# Redesigning a nanobody against an Actinomadura MmcQ/YjbR protein

Our target is a putative DNA-binding protein of the MmcQ/YjbR family, from Actinomadura. The site is a mostly helical surface with neighboring loops, where acidic side chains lie among polar and hydrophobic ones.

Target sequence: MKPETVAQHCLSLPDGTEDFPFGPQPAVYKTGGKIFALLAEDADPPRVSLKLPPDEVEALKAQYPATVLPGYHLNKRHWVTVLLEGDLDDEEILTLIDASHETVIQAIPKTRRPPSAR

Starting nanobody: QVQLQESGGGLVQPGGSLRLSCAASGDLSNLLTMGWYRQSPGKQRELVATIYSRSGTDHVYSVKGRFTISRENAKNAWYLQMNSLKPEDTGVYYCHARLYGSPDSWGQGTQVTVSS

Numbering is sequential along each chain and follows no antibody scheme. All structures and outcomes here come from computation, not experiment. Each round mutates the current lead, initially the starting nanobody.

## Ser55 to Trp, Tyr100 to Phe

What happens with Ser55 to Trp in the binder's CDR2 and Tyr100 to Phe in its CDR3? The pair underperforms in silico. Neither it nor the starting nanobody can be placed reliably on the target, so contacts offer no explanation.

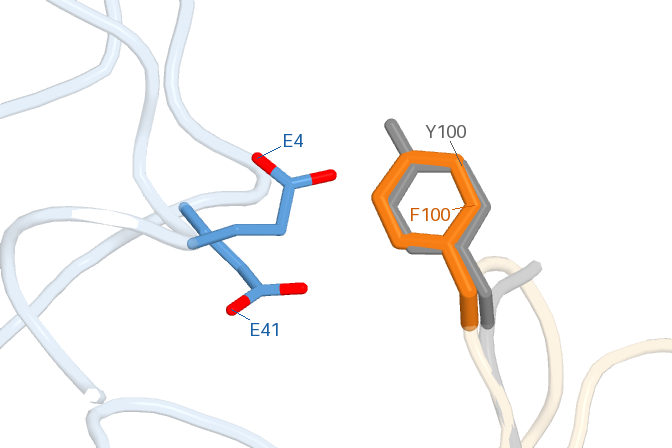
Tyr100 to Phe near target Glu4 and Glu41, with the old side chain (gray) overlaid on the new (orange) and target residues in blue. In every panel, a dashed line is a polar contact in that particular model; the discussion ignores those that don't recur across predictions.

## Tyr52 to Ser, Arg98 to Tyr

How about Tyr52 to Ser in CDR2 with Arg98 to Tyr in CDR3? The calculation disfavors them. One loop loses a ring and the other trades a charge for one, but the binding geometry remains uncertain.

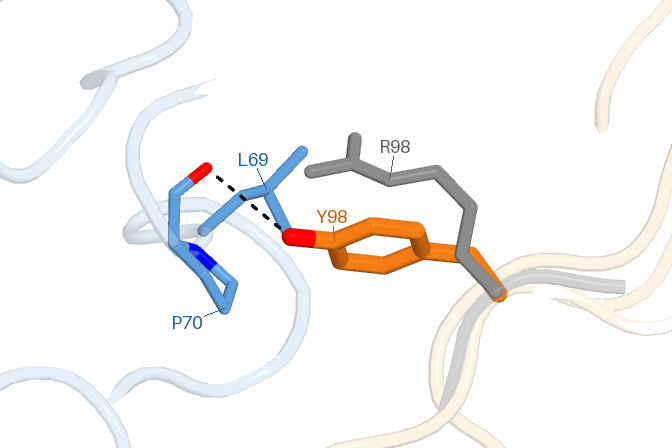
Arg98 to Tyr, overlaid near target Leu69 and Pro70.

## Tyr52 to Ser, His59 to Tyr

What if Tyr52 to Ser comes with His59 to Tyr, also in CDR2? This is predicted to be harmful, again with no trustworthy interface to inspect. The starting nanobody remains the current lead.

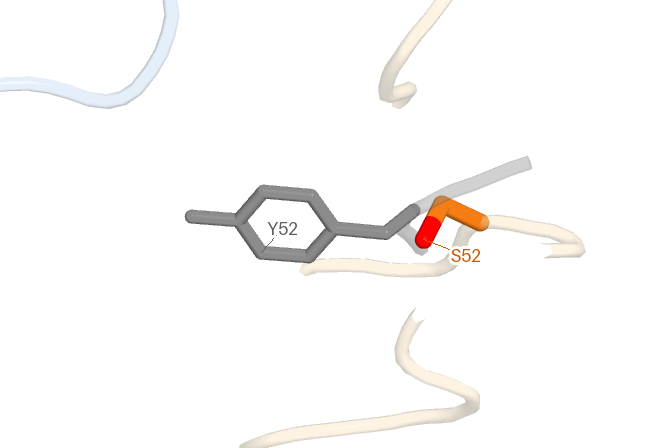
Tyr52 to Ser, with no target residue close enough to draw.

## Tyr100 to Ile

What does Tyr100 to Ile do alone? It far outperforms the start in silico and becomes the current lead. The nanobody now takes a defined position, with its Ile100 against target Glu102. A compact nonpolar side chain may fit this arrangement more easily than tyrosine, though that contact hardly explains so large a gain.

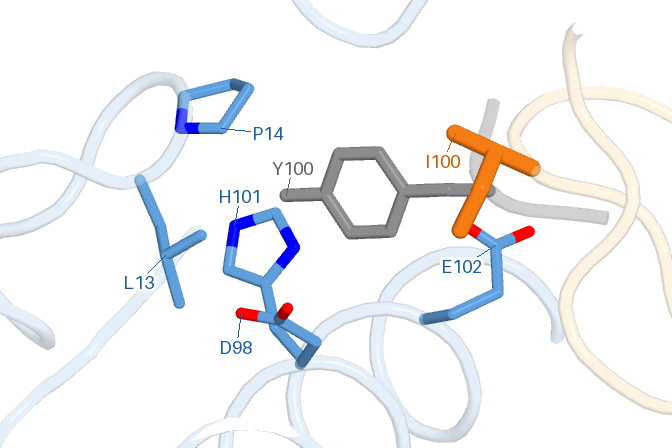
Tyr100 to Ile among target Leu13, Pro14, Asp98, His101 and Glu102.

## Leu32 to Ala, Thr57 to Pro

How do Leu32 to Ala in CDR1 and Thr57 to Pro in CDR2 fare? They are predicted to be very damaging. In the current lead, Leu32 rests on target Ala99 and Glu102, and Thr57 on target Glu91; the variant has no dependable placement. Alanine may leave a gap, or proline may distort the loop.

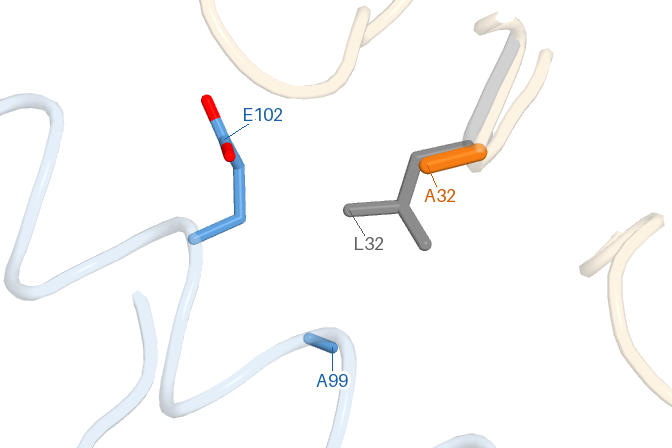
Leu32 to Ala, overlaid beside target Ala99 and Glu102.

## Leu28 to Ile, Tyr52 to Leu

What would you expect from Leu28 to Ile in CDR1 with Tyr52 to Leu? The calculation strongly favors the pair, and both are kept. Binder position 28 makes no consistent contact before or after. Binder Tyr52 hydrogen-bonds to target Glu56 and lies against it, Thr95, Leu96 and Ala99; its replacement meets target Glu92, Thr95 and Leu96.

The nanobody also shifts. Its Leu32 reaches target Asp98, Thr33 hydrogen-bonds to target Glu56, and the Thr50 backbone bonds to target Gln63. Meanwhile its Tyr61 leaves target Leu60 and Gln63, and Arg98 releases the backbone of target Ala99. The smaller side chain at 52 plausibly permits this reseating, but neither mutation is tested alone.

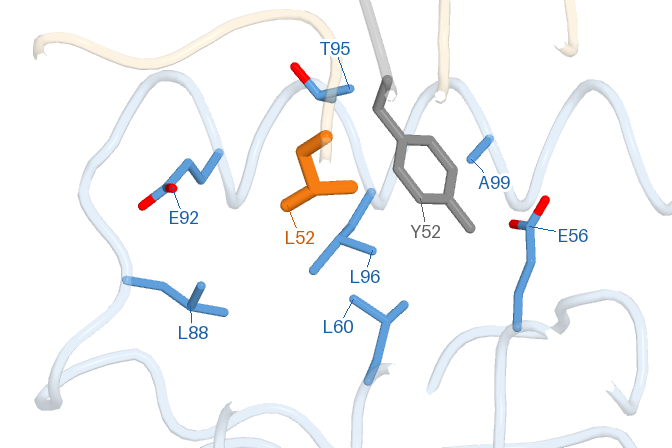
Tyr52 to Leu among target Glu56, Glu92, Thr95, Leu96 and Ala99.

## Thr33 to Ser, Ser55 to Asp

Where do Thr33 to Ser in CDR1 and Ser55 to Asp take us? The variant underperforms badly in silico, and its position becomes uncertain. Beforehand, binder Thr33 hydrogen-bonds to target Glu56, and Ser55 to target Asp89 and Glu92. Those last carboxylates would probably repel an aspartate, although losing threonine's methyl could also matter.

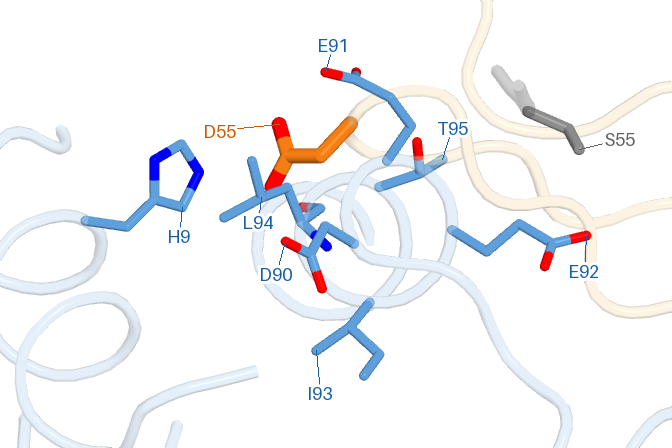
Ser55 to Asp, overlaid near target Asp90, Glu91 and Glu92.

## Thr33 to Asn, Gly56 to Arg

And Thr33 to Asn with Gly56 to Arg in CDR2? These are predicted to be advantageous and join the current lead. Binder Asn33 keeps the hydrogen bond to target Glu56. Where Gly56 offers a backbone hydrogen bond to target Asp89, Arg56 forms salt bridges with target Asp89 and Glu92 and bonds to the backbone of target Asp87.

Elsewhere, binder Val60 meets target Gln63 and Arg98 regains target Ala99, while binder Ser55, His59 and Tyr61 lose hydrogen bonds. Charge complementarity is a plausible reason for the gain, though the mutations' shares are unknown.

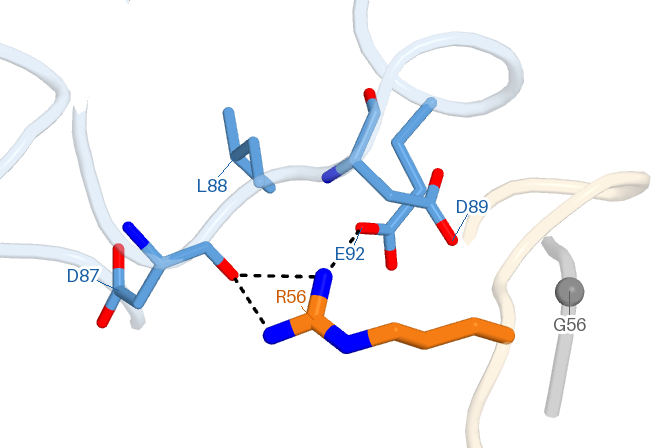
Gly56 to Arg beside target Asp87, Leu88, Asp89 and Glu92.

## Arg56 to Lys, Arg98 to Leu

What follows from Arg56 to Lys and Arg98 to Leu? The calculation heavily disfavors them and finds no convincing arrangement. In the current lead, Arg98 forms a salt bridge with target Glu56, hydrogen-bonds to target Thr103 and the Ala99 backbone, and leans on target Pro53. Leucine cannot supply those polar links, and lysine, though positive, may not reproduce the network around binder Arg56.

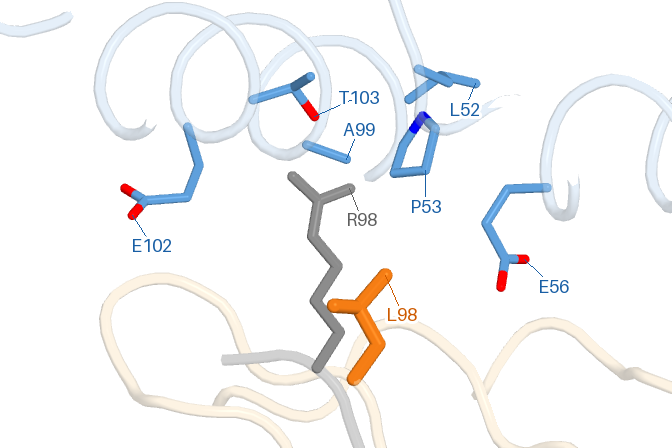
Arg98 to Leu among target Pro53, Glu56, Ala99 and Thr103.

## Arg98 to Ile, Ile100 to His

How does CDR3 take Arg98 to Ile with Ile100 to His? The pair is predicted to be very harmful, leaving the interface undefined. Binder Ile100 only grazes target Asp98 and Glu102, so losing the arginine's salt bridge and hydrogen bonds seems the likelier cause, although histidine may contribute.

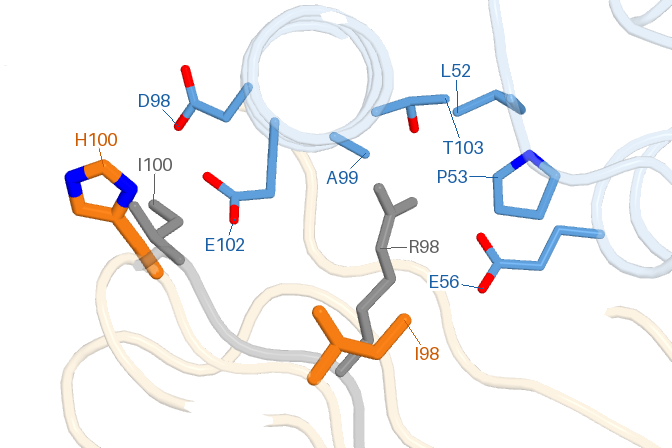
Arg98 to Ile and Ile100 to His, overlaid near target Glu56, Asp98, Glu102 and Thr103.

## Ser53 to Gly, Gly101 to Ala

What about Ser53 to Gly in CDR2 and Gly101 to Ala in CDR3? This variant underperforms the current lead in silico. Binder residue 53 still brushes target Thr95, and the backbone at 101 still bonds to target Glu102. The losses lie elsewhere: binder Val60 leaves target Gln63, and Arg98 loses its bond to target Ala99 and its packing against target Thr103. Altered loop flexibility might be responsible.

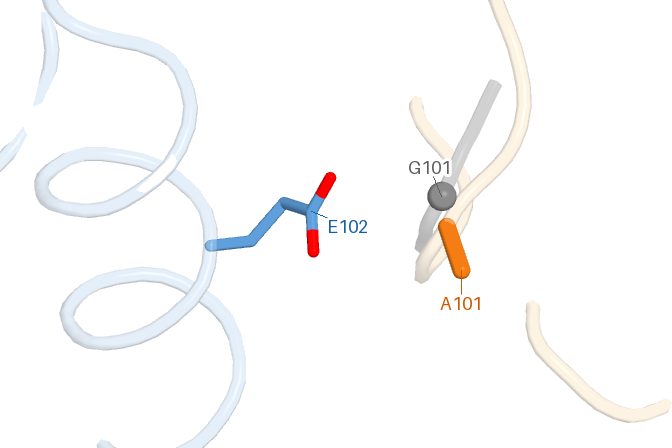
Gly101 to Ala beside target Glu102.

## Ser53 to Arg, Arg54 to Leu

What if Ser53 to Arg and Arg54 to Leu move a charge along CDR2? The move is strongly disfavored by the calculation. Binder Arg54 bridges target Glu91 and Asp98 and hydrogen-bonds to target Thr95. The new Arg53 takes over the Asp98 and Thr95 links, but Leu54 merely lies against target Glu91. Giving that carboxylate a greasy neighbor in place of a positive one may be the cost.

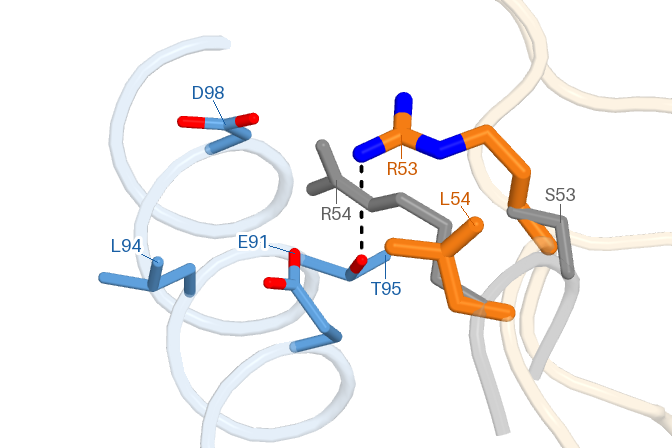
Ser53 to Arg and Arg54 to Leu beside target Glu91, Leu94, Thr95 and Asp98.

## Leu32 to Thr, Ser55 to Gly

How would you rate Leu32 to Thr with Ser55 to Gly? They are predicted to be severely damaging, and no clear binding mode survives. Threonine is probably too short and polar to cover target Asp98, Ala99 and Glu102 as leucine does, while glycine lacks the hydroxyl that bonds to target Glu92. Either loss could matter.

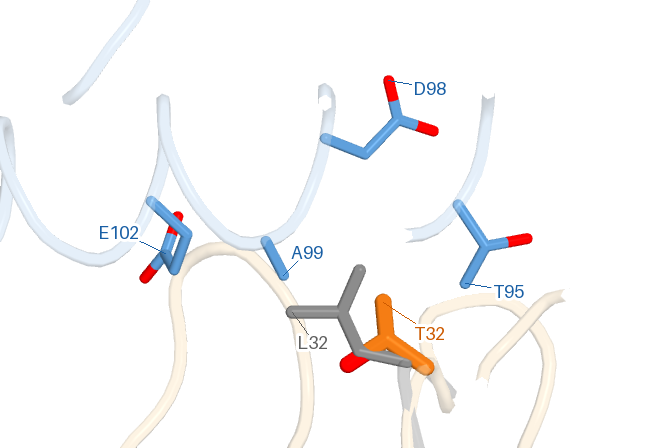
Leu32 to Thr, overlaid near target Thr95, Asp98, Ala99 and Glu102.

## Thr50 to Arg, Arg56 to Gly

What comes of Thr50 to Arg with Arg56 to Gly, both in CDR2? The design underperforms by a wide margin in silico and cannot be positioned reliably. Glycine forfeits the salt bridges to target Asp89 and Glu92, while arginine may crowd the spot where the Thr50 backbone meets target Gln63. Net charge is unchanged, suggesting that its location matters.

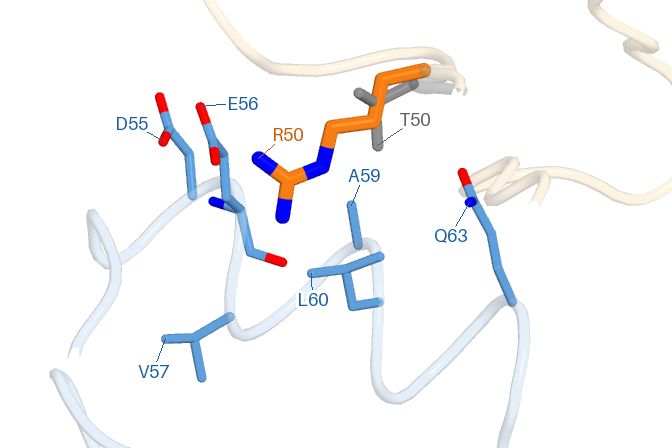
Thr50 to Arg, overlaid near target Glu56, Ala59, Leu60 and Gln63.

## Leu99 to Phe, Ile100 to Phe

What do Leu99 to Phe and Ile100 to Phe do in CDR3? They are predicted to be helpful, and both carry forward. Binder residue 99 only skims target Glu102 either way. Phe100, however, replaces isoleucine's glancing contacts with packing against target Leu13, Pro14, Asp98 and His101.

The ring's broad surface may outweigh the lost bond from binder Ser55 to target Glu92 and the lost packing of Arg98 on target Thr103, though Phe99 could contribute. Phe100 also appears in the first round, so its value seems to depend on the accompanying residues.

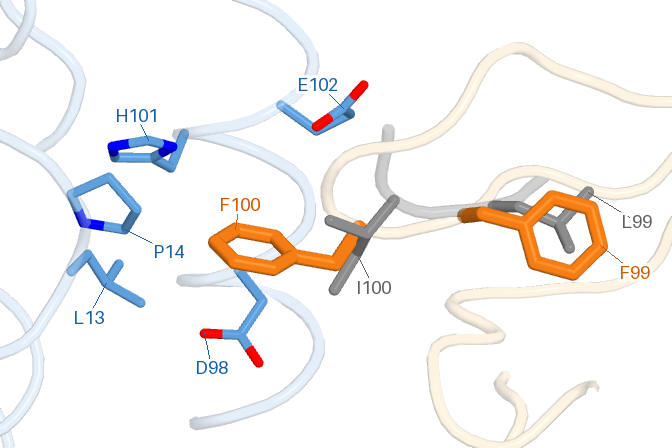
Leu99 to Phe and Ile100 to Phe near target Leu13, Pro14, Asp98, His101 and Glu102.

## Leu52 to Asp, Arg56 to Lys

How does CDR2 respond to Leu52 to Asp with Arg56 to Lys? The calculation sharply disfavors the pair and yields no credible complex. Binder Leu52 sits against target Glu92 and Leu96, where aspartate would face a like charge and a hydrophobic surface. Lysine may also miss arginine's bond to the backbone of target Asp87, but it is never tested alone.

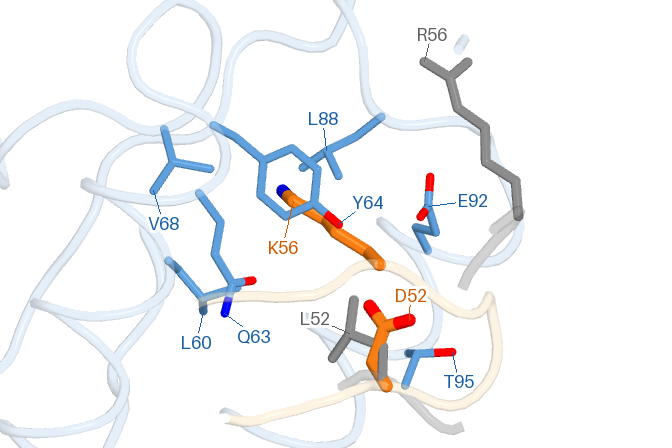
Leu52 to Asp and Arg56 to Lys, overlaid near target Leu60, Leu88, Glu92 and Thr95.

## The resulting design

The best design comes from round fifteen and far outperforms the start in silico, with a confidently predicted interface. It carries Leu28 to Ile, Thr33 to Asn, Tyr52 to Leu, Gly56 to Arg, Leu99 to Phe and Tyr100 to Phe.

Final sequence: QVQLQESGGGLVQPGGSLRLSCAASGDISNLLNMGWYRQSPGKQRELVATILSRSRTDHVYSVKGRFTISRENAKNAWYLQMNSLKPEDTGVYYCHARFFGSPDSWGQGTQVTVSS

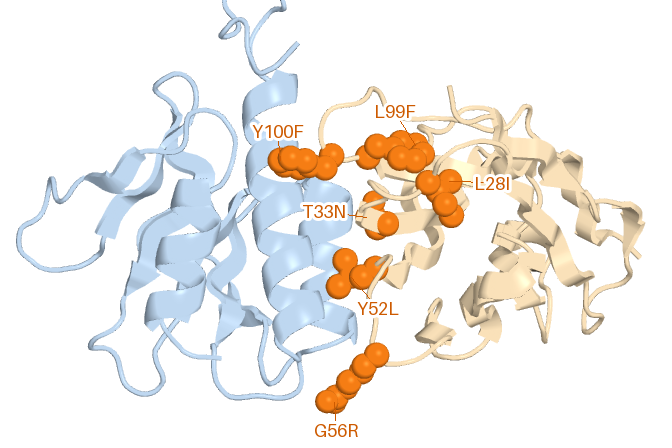
The final complex, with the target pale blue, the binder pale orange and the mutated side chains as orange spheres.

So what does this target want? The predictions favor arginines facing its acids: binder Arg54 at target Glu91, Arg56 by target Asp87, Asp89 and Glu92, and Arg98 at target Glu56. They also favor well-sized hydrophobic side chains: binder Leu32 over target Ala99, Leu52 against target Leu96, and Phe100 by target Leu13, Pro14 and His101. Hydrogen bonds from binder Asn33 and the backbones of Thr50 and Gly101 complete the interface, along with packing from framework Leu47 and Val60.

The warnings come from paired mutations, so individual blame is tentative. The predictions argue against replacing those arginines, putting acids at binder positions 52 or 55, shortening Leu32, enlarging Thr50, or moving glycines and adding proline within the contacting loops.